Reshaping a minibinder against ribosomal protein bL9

The starting design is a 68-residue minibinder that rests two helices against bL9, a protein of the bacterial large ribosomal subunit.

Starting design: SDEEEEEEIRLLKALVALVKEVELSPEDFREIKSILRKFLRIARAQGDERMARAAENALRRIEEKERQ

Target: MKVILLKDVKGLGKLGEIKNVADGYARNFLIKNKLALEATESNIKYVKSQLDALQKKNERKFENAKELKEVIESLNVVIKAKAGESGKLFGSITSEDIALALKEQHNLEIDKKIIETEPIKLVGEYIVDVRLGMNVIAKLKVKIESDCP

Folding the sequences together gives this model.
């Protein structure tokens, strides 16, 4: 039986290599354990179908990331914090604070781990990177204002 | 994810190897090339050089086989 290896198989070959092996070994070990596929038109159709499904999934993920980027970049996030006369915050604003503000102000749930910022210690206007996957980065506008009476 | 990309690259390599061993119709070659071009287009739009190279290599090898 002629098979194509889907993974490295010790003592036989590496991923992508074509091997002629005994039918029993191919069916009962290699193919059963998903280590190889038989070189047939049927398996070409199978692999083609799997690749087509994965391509469509990737395209959908990329489009979703681009759509979310546009939403995020249209937003204005305003965080009010206690600050001294110099504009120095009594604490700091972190990615967690920004994630909470996104949820409260815009009903947008974003994981704090994908928000890239150093702790913010001064009032002012900031642009913060949000990593949306698929190498898509949104630039979020964040304004830190004094809340001191 | 890295795991999903590894699976995709494995399938691309498997497809190229299978095509070398099985006779295909001109329609099958067109369909396979269409799928690979879509992978390449998305990989380039994302700046995913690893996937772009894998798709480019697969396309080249399919086209070489088609000409035989």
């Amino acid at each position: 039986m002629k098979v194509i290896l889907l993974k490295d198989v010790k003592g036989l070959g590496k991923l992508g290599e074509i091997k002629n092996v005994a039918d029993g070994y191919a069916r009962n070990f290699l193919i059963k354990n998903k280590l190889a596929l038989e070189a047939t038109e049927s398996n070409i159709k199978y692999v083609k179908s799997q690749l087509d499904a994965l391509q469509k999934k990737n395209e959908r993920k990329f489009e979703n990331a681009k759509e979310l980027k546009e939403v995020i970049e249209s937003l204005n996030v305003v965080i009010k914090a206690k600050a001294g006369e110099s504009g120095k915050l009594f604490g700091s604003i972190t990615s967690e604070d920004i994630a909470l503000a996104l949820k409260e102000q815009h009903n947008l749930e974003i994981d704090k781990k994908i928000i890239e910022t150093e702790p913010i210690k001064l009032v002012g206007e900031y642009i913060v990177d949000v990593r949306l996957g698929m190498n898509v980065i949104a630039k979020l506008k964040v304004k830190i204002e004094s809340d001191c009476p | 994810s890295d795991e999903e990309e590894e699976e995709e690259i494995r399938l691309l390599k498997a497809l190229v190897a299978l095509v070398k061993e099985v006779e295909l119709s001109p329609e099958d070659f067109r369909e396979i090339k269409s799928i690979l071009r879509k992978f390449l287009r998305i990989a380039r739009a994302q700046g995913d050089e690893r996937m772009a190279r894998a798709a480019e290599n697969a396309l080249r090898r399919i086209e070489e086989k088609e000409r035989q």

The binder's first helix lays leucines against target Ile4, Ile44, Val47 and Leu51. Its second follows a target helix from Lys48 to Phe62. All structures and outcomes here come from computational predictions of the interface, and none is measured. Below, target residues are marked as such, and the rest are the binder's.

Problem 1. Ile35, in the second helix, lies against target Lys48 and Leu51. What does swapping Ile35 to Val do?

Solution. Predicted affinity falls, so the starting design stays. Valine keeps target Lys48 but loses Leu51, probably because it is too short.

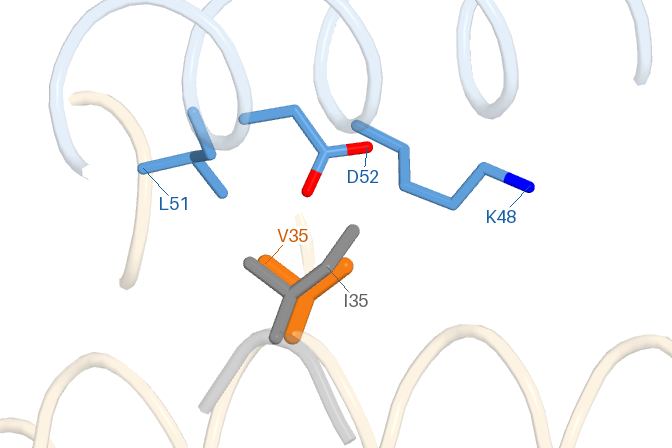
Ile35 to Val, with the old side chain gray, the new one orange, and target Lys48, Leu51 and Asp52 blue. Each close-up shows one of several predicted models, with close polar atoms joined by dashes; the text counts only contacts that most of the models share.

Problem 2. In the first helix, Ala14 grazes target Ile4 and Leu6, while Val22, in the following loop, meets target Thr40, Glu41 and Ile44. What about Ala14 to Phe with Val22 to Ile?

Solution. The pair is expected to hurt badly, and no reliable binding arrangement emerges. Both swaps add bulk, so either may cause crowding.

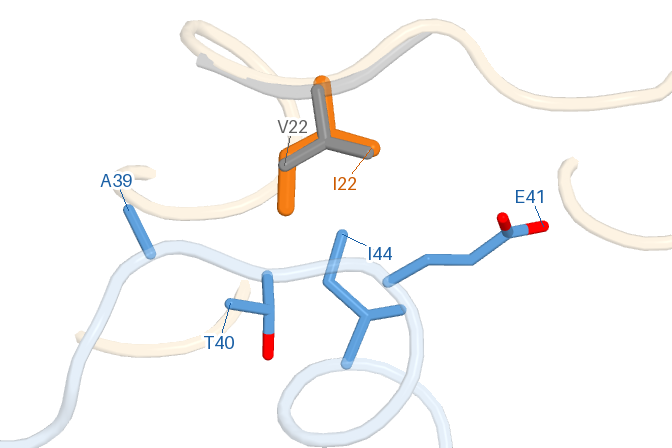
Val22 to Ile beside target Thr40, Glu41 and Ile44.

Problem 3. Phe39, in the second helix, leans on target Leu51 and Gln55. How does Phe39 to Glu fare?

Solution. Predicted affinity rises, making this the best design so far. Glu39 and the backbone of Ile35 hydrogen-bond to target Gln55, though Ile35 leaves target Leu51. Leu11 gains target Gln50, and Ile32 gains target Lys48. A ring may suit this partly polar spot less than a carboxylate does.

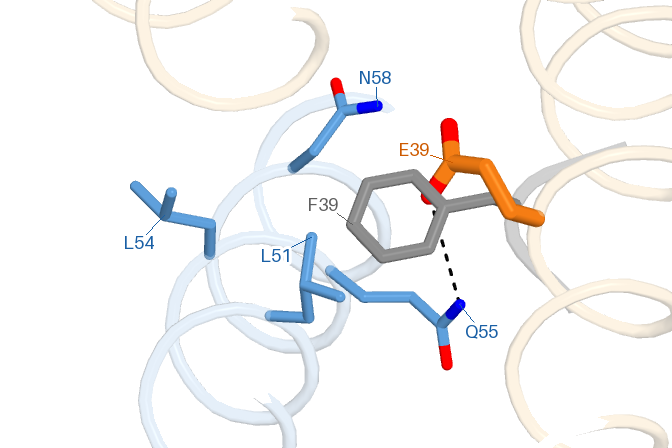
Phe39 to Glu beside target Leu51 and Gln55.

Problem 4. Arg10, in the first helix, touches target Lys7 and Leu15. Lys38 forms a salt bridge with target Glu59 and, like Glu39, contacts target Gln55. What follows from Arg10 to Phe, Lys38 to Tyr and Glu39 to Asn?

Solution. Predicted affinity falls sharply. Phe10 shifts to target Leu6, Tyr38 replaces the salt bridge with a hydrogen bond, and Asn39 touches target Gln55 without one. Weaker polar pairing may contribute.

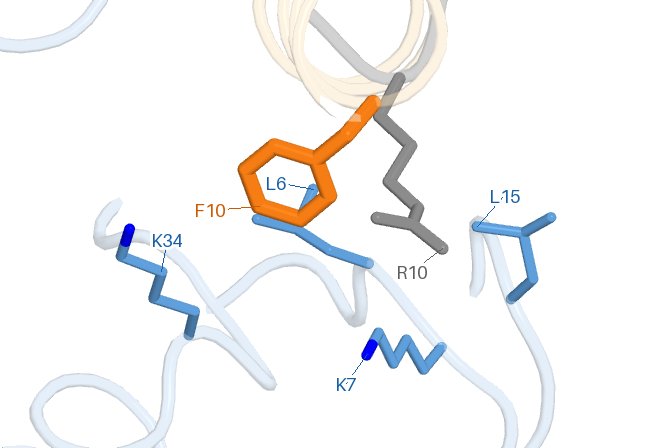
Arg10 to Phe near target Leu6, Lys7 and Leu15.

Problem 5. Leu18 nestles among target Ile4, Ala39 and Ile44, Asp28 sits near the like-charged target Glu41, and Glu39 bonds to target Gln55. What happens with Leu18 to Val, Asp28 to Gln and Glu39 to His?

Solution. Together they are expected to hurt. Gln28 hydrogen-bonds to target Glu41, but Val18 loses target Ala39, and His39 only rests against target Leu51 and Gln55. The losses seem to outweigh any relief from repulsion.

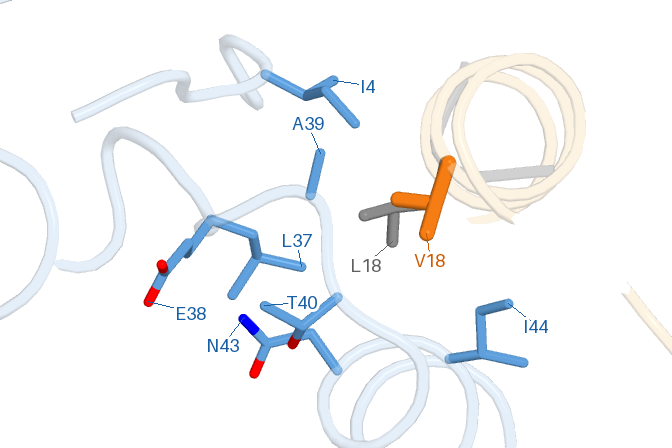
Leu18 to Val among target Ile4, Ala39 and Ile44.

Problem 6. Lys38 pairs with target Glu59. Further along the second helix, Gln46 touches target Phe62 and hydrogen-bonds to target Asn58. What do Lys38 to Arg and Gln46 to Thr do?

Solution. Predicted affinity holds about level, and neither swap is kept. Arg38 pairs with target Asp52 instead, while Thr46 gives up target Asn58 and gains Met134, apparently an even trade.

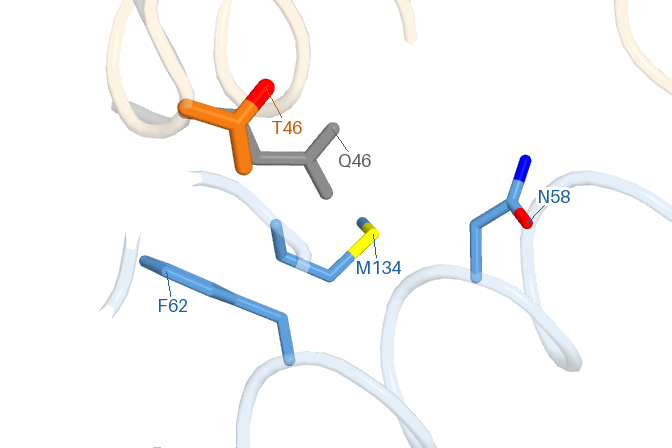
Gln46 to Thr near target Asn58, Phe62 and Met134.

Problem 7. Ile35 touches target Lys48, and Glu39 bonds to target Gln55. How do Ile35 to Tyr and Glu39 to Lys compare?

Solution. Predicted affinity falls. Tyr35 reaches target Leu51 and bonds to its backbone, and Lys39 keeps the bond to target Gln55. However, Leu11, Glu21 and Ile32 each lose some packing, suggesting a poorer overall fit.

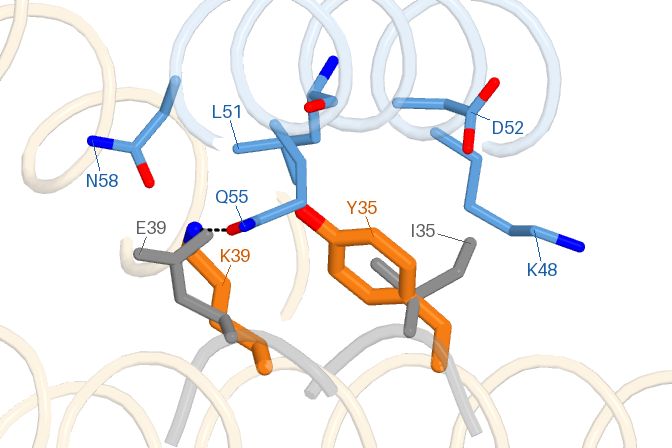
Ile35 to Tyr and Glu39 to Lys facing target Lys48, Leu51 and Gln55.

Problem 8. Leu18 occupies the hydrophobic patch around target Ile4, Glu21 forms a salt bridge with target Lys2, and Gln46 bonds to target Asn58. What comes of Leu18 to Lys, Glu21 to Lys and Gln46 to Glu?

Solution. These swaps are expected to hurt greatly, and the binder cannot be placed with confidence. Burying a charge and facing lysine with lysine are both plausible causes.

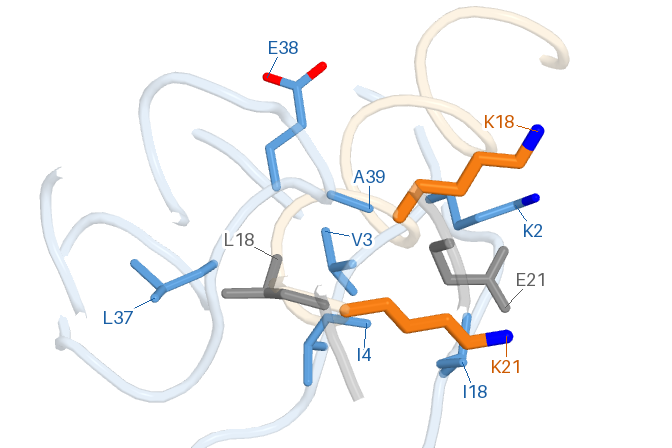
Leu18 to Lys and Glu21 to Lys, laid onto the earlier design's pose, near target Lys2, Ile4 and Ile18.

Problem 9. Leu11 contacts target Val47, Gln50 and Leu51, Asp28 neighbors target Glu41, and Gln46 meets target Asn58 and Phe62. What about Leu11 to Tyr, Asp28 to His and Gln46 to Glu?

Solution. The result is a fall in predicted affinity. Tyr11 keeps the same partners and His28 bonds to target Glu41, while Glu46 exchanges target Asn58 and Phe62 for Met134. The new charge or the bulkier tyrosine could be responsible.

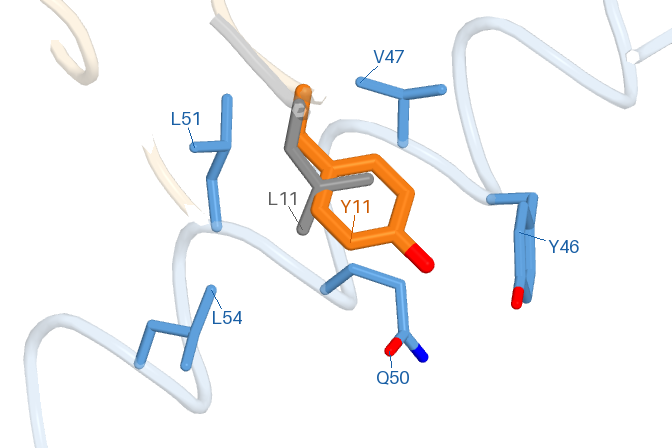
Leu11 to Tyr against target Val47, Gln50 and Leu51.

Problem 10. Lys13 lies on target Leu15, Val19 brushes target Ile44, and Ile35 meets target Lys48. What do Lys13 to Glu, Val19 to Ile and Ile35 to Ala bring?

Solution. Predicted affinity falls steeply, leaving no dependable structure to inspect. Shortening position 35 echoes the first trial, but the other swaps may share the blame.

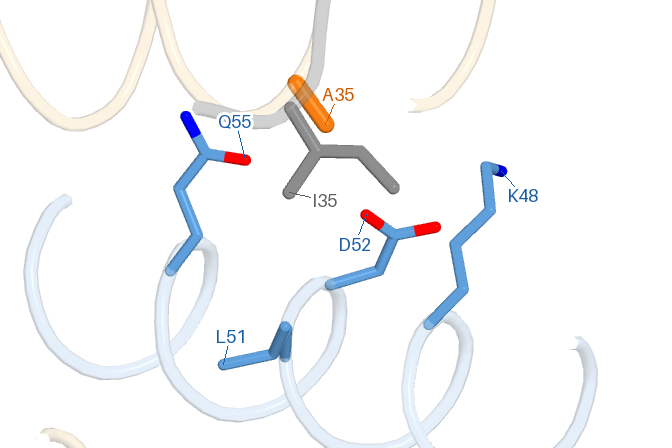
Ile35 to Ala opposite target Lys48 and Leu51.

Problem 11. Along the second helix, Ile35 rests on target Lys48, and Ile42 on target Gln55 and Glu59. How do Ile35 to Gln and Ile42 to Lys fare?

Solution. They are expected to hurt. Gln35 bonds to the backbone of target Lys48 and Lys42 forms a salt bridge with target Glu59, but Glu39 loses its hydrogen bond. Polar groups must shed water to pair, so they may not repay the lost hydrophobic packing.

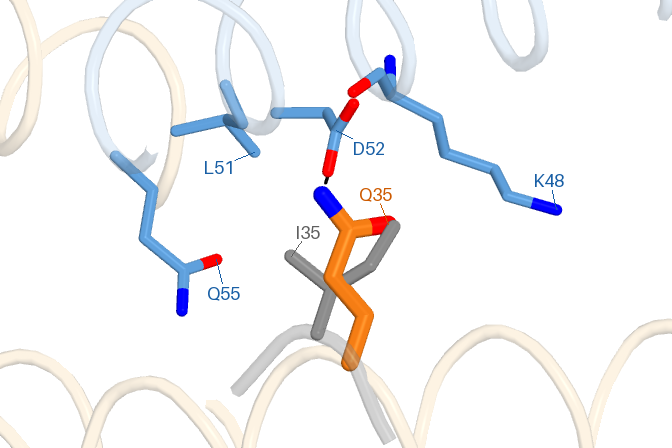
Ile35 to Gln near target Lys48, Leu51 and Gln55.

Problem 12. Arg10 lies along target Lys7 and Leu15. What does Arg10 to Tyr do alone?

Solution. Predicted affinity falls a long way. As with phenylalanine, the ring moves to target Leu6, and Lys13 loses target Leu15. This edge appears to prefer a flexible, positive side chain to an aromatic one.

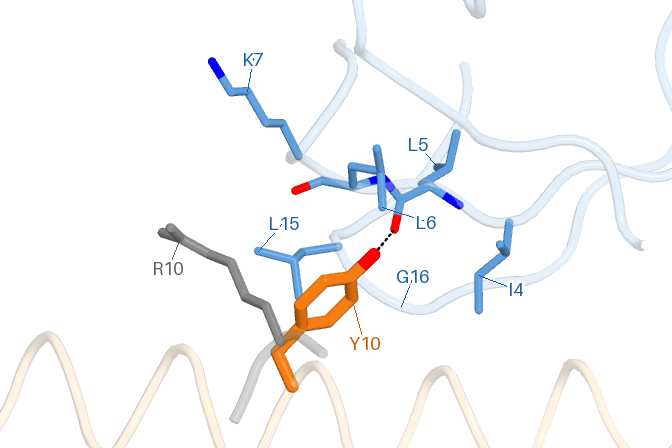
Arg10 to Tyr near target Leu6, Lys7 and Leu15.

Problem 13. Ile42 touches target Gln55 and Glu59. What is the effect of Ile42 to Phe?

Solution. Predicted affinity hardly moves, so isoleucine stays. The ring spreads across target Asn58, Glu59, Phe62 and Met134, but Gln46 loses its bond to target Asn58, perhaps cancelling the gain.

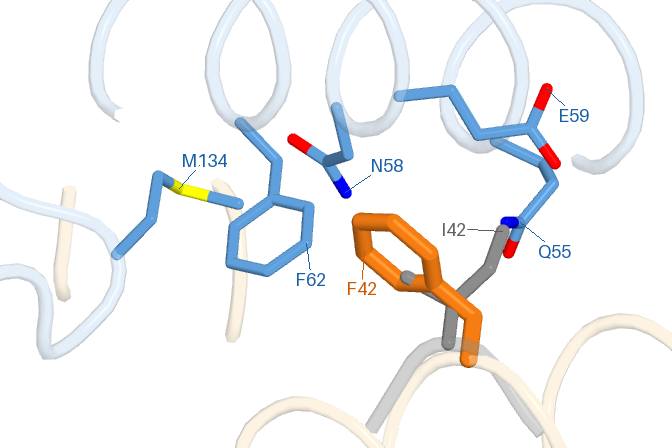
Ile42 to Phe among target Asn58, Glu59, Phe62 and Met134.

Problem 14. Ile35 sits against target Lys48, and Ala45 just reaches target Phe62. What happens with Ile35 to Leu and Ala45 to Leu?

Solution. The pair is expected to help, and both join Glu39 in the best design so far. Leu35 settles on target Leu51, and Leu45 on target Phe62. Better hydrophobic contact is the likely reason, though neither swap is tested alone.

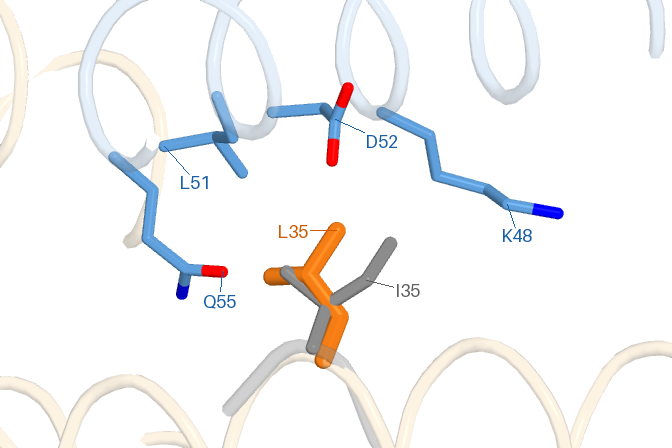
Ile35 to Leu beside target Lys48 and Leu51.

Problem 15. Glu7, in the first helix, has no steady target partner, and Ile42 now touches target Glu59. What about Glu7 to Arg with Ile42 to Phe?

Solution. Predicted affinity falls heavily. Arg7 skims target Leu54, Phe42 finds the same partners as before, and Glu39 loses its hydrogen bond. These contacts do not readily explain so large a fall.

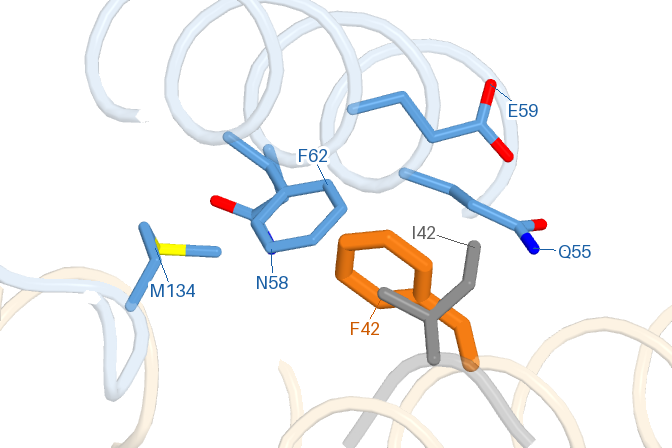
Ile42 to Phe near target Gln55, Asn58, Glu59 and Phe62.

Problem 16. Glu21 pairs with target Lys2 and touches target Ile18, Ile42 meets target Glu59, and Gln46 bonds to target Asn58. What follows from Glu21 to Ala, Ile42 to Phe and Gln46 to Thr?

Solution. Predicted affinity rises, and all three swaps enter the best design so far. Ala21 trades the salt bridge for a backbone hydrogen bond to target Lys2, while Leu18 gains target Asn43 and Val47. Phe42 spans target Gln55, Asn58, Glu59 and Phe62, and Thr46 touches target Phe62 and Met134, though Glu39 loses its bond. Smaller residues may let the helices settle closer, but no single swap can be credited.

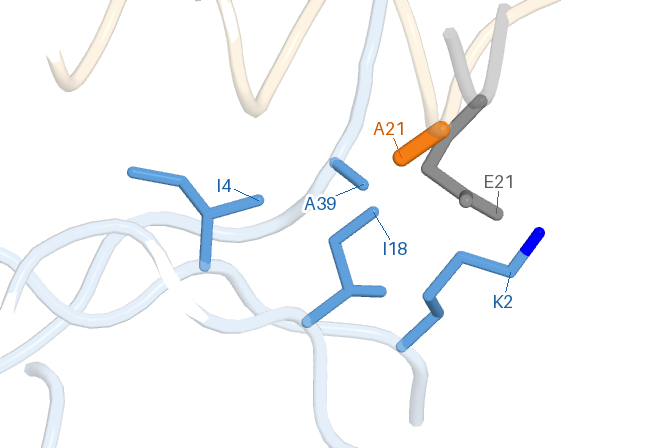
Glu21 to Ala near target Lys2 and Ile18.

Problem 17. Glu4, early in the first helix, forms salt bridges with target Lys57 and Lys61. What does Glu4 to Asp do?

Solution. Predicted affinity is essentially unchanged, and glutamate stays. Aspartate keeps both bridges, suggesting that charge matters more than length here.

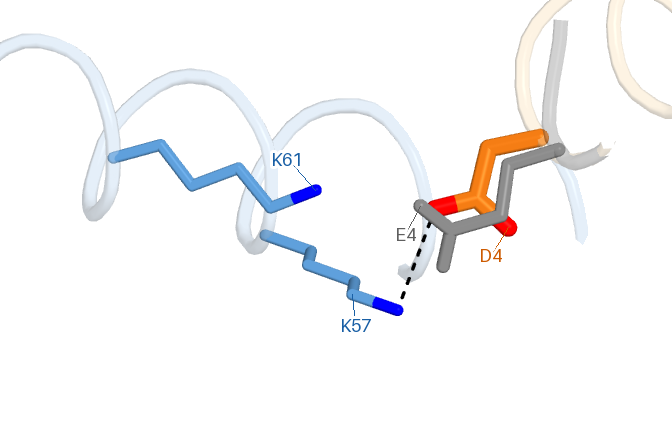
Glu4 to Asp facing target Lys57 and Lys61.

The best design overall comes from trial 16, with predicted affinity far above the start. It carries Glu21 to Ala, Ile35 to Leu, Phe39 to Glu, Ile42 to Phe, Ala45 to Leu and Gln46 to Thr.

Final design: SDEEEEEEIRLLKALVALVKAVELSPEDFREIKSLLRKELRFARLTGDERMARAAENALRRIEEKERQ

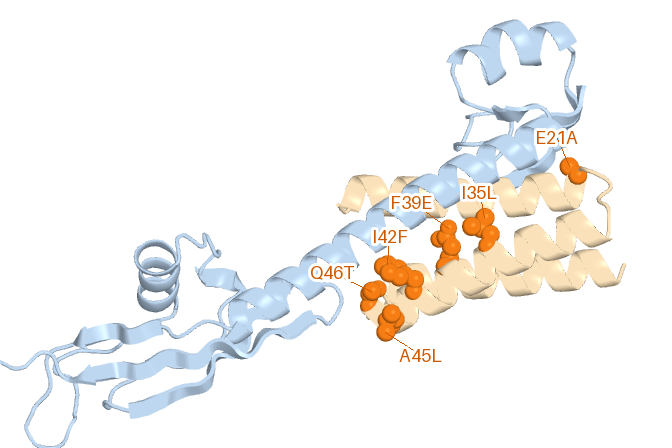
The final complex, with the target pale blue, the binder pale orange, and side chains that differ from the start as orange spheres.

The predictions favor a hydrophobic center, with Leu11, Leu12, Leu15, Leu18, Val22 and Leu35 covering target Ile4, Ile44, Val47 and Leu51. They also favor Phe42, Leu45 and Thr46 around target Phe62 and a small residue at 21, although these gains come only in combinations. At the rim, Glu4, Glu31 and Lys38 meet opposite charges on the target. Glutamate is preferred to phenylalanine at 39, even though its hydrogen bond does not persist.

The predictions argue most clearly against an aromatic ring at binder position 10 and a shorter side chain at 35. Less certainly, since the swaps come in groups, they discourage a smaller or charged residue at 18, extra bulk at 14 or 22, and charge reversals at 7, 13 or 21.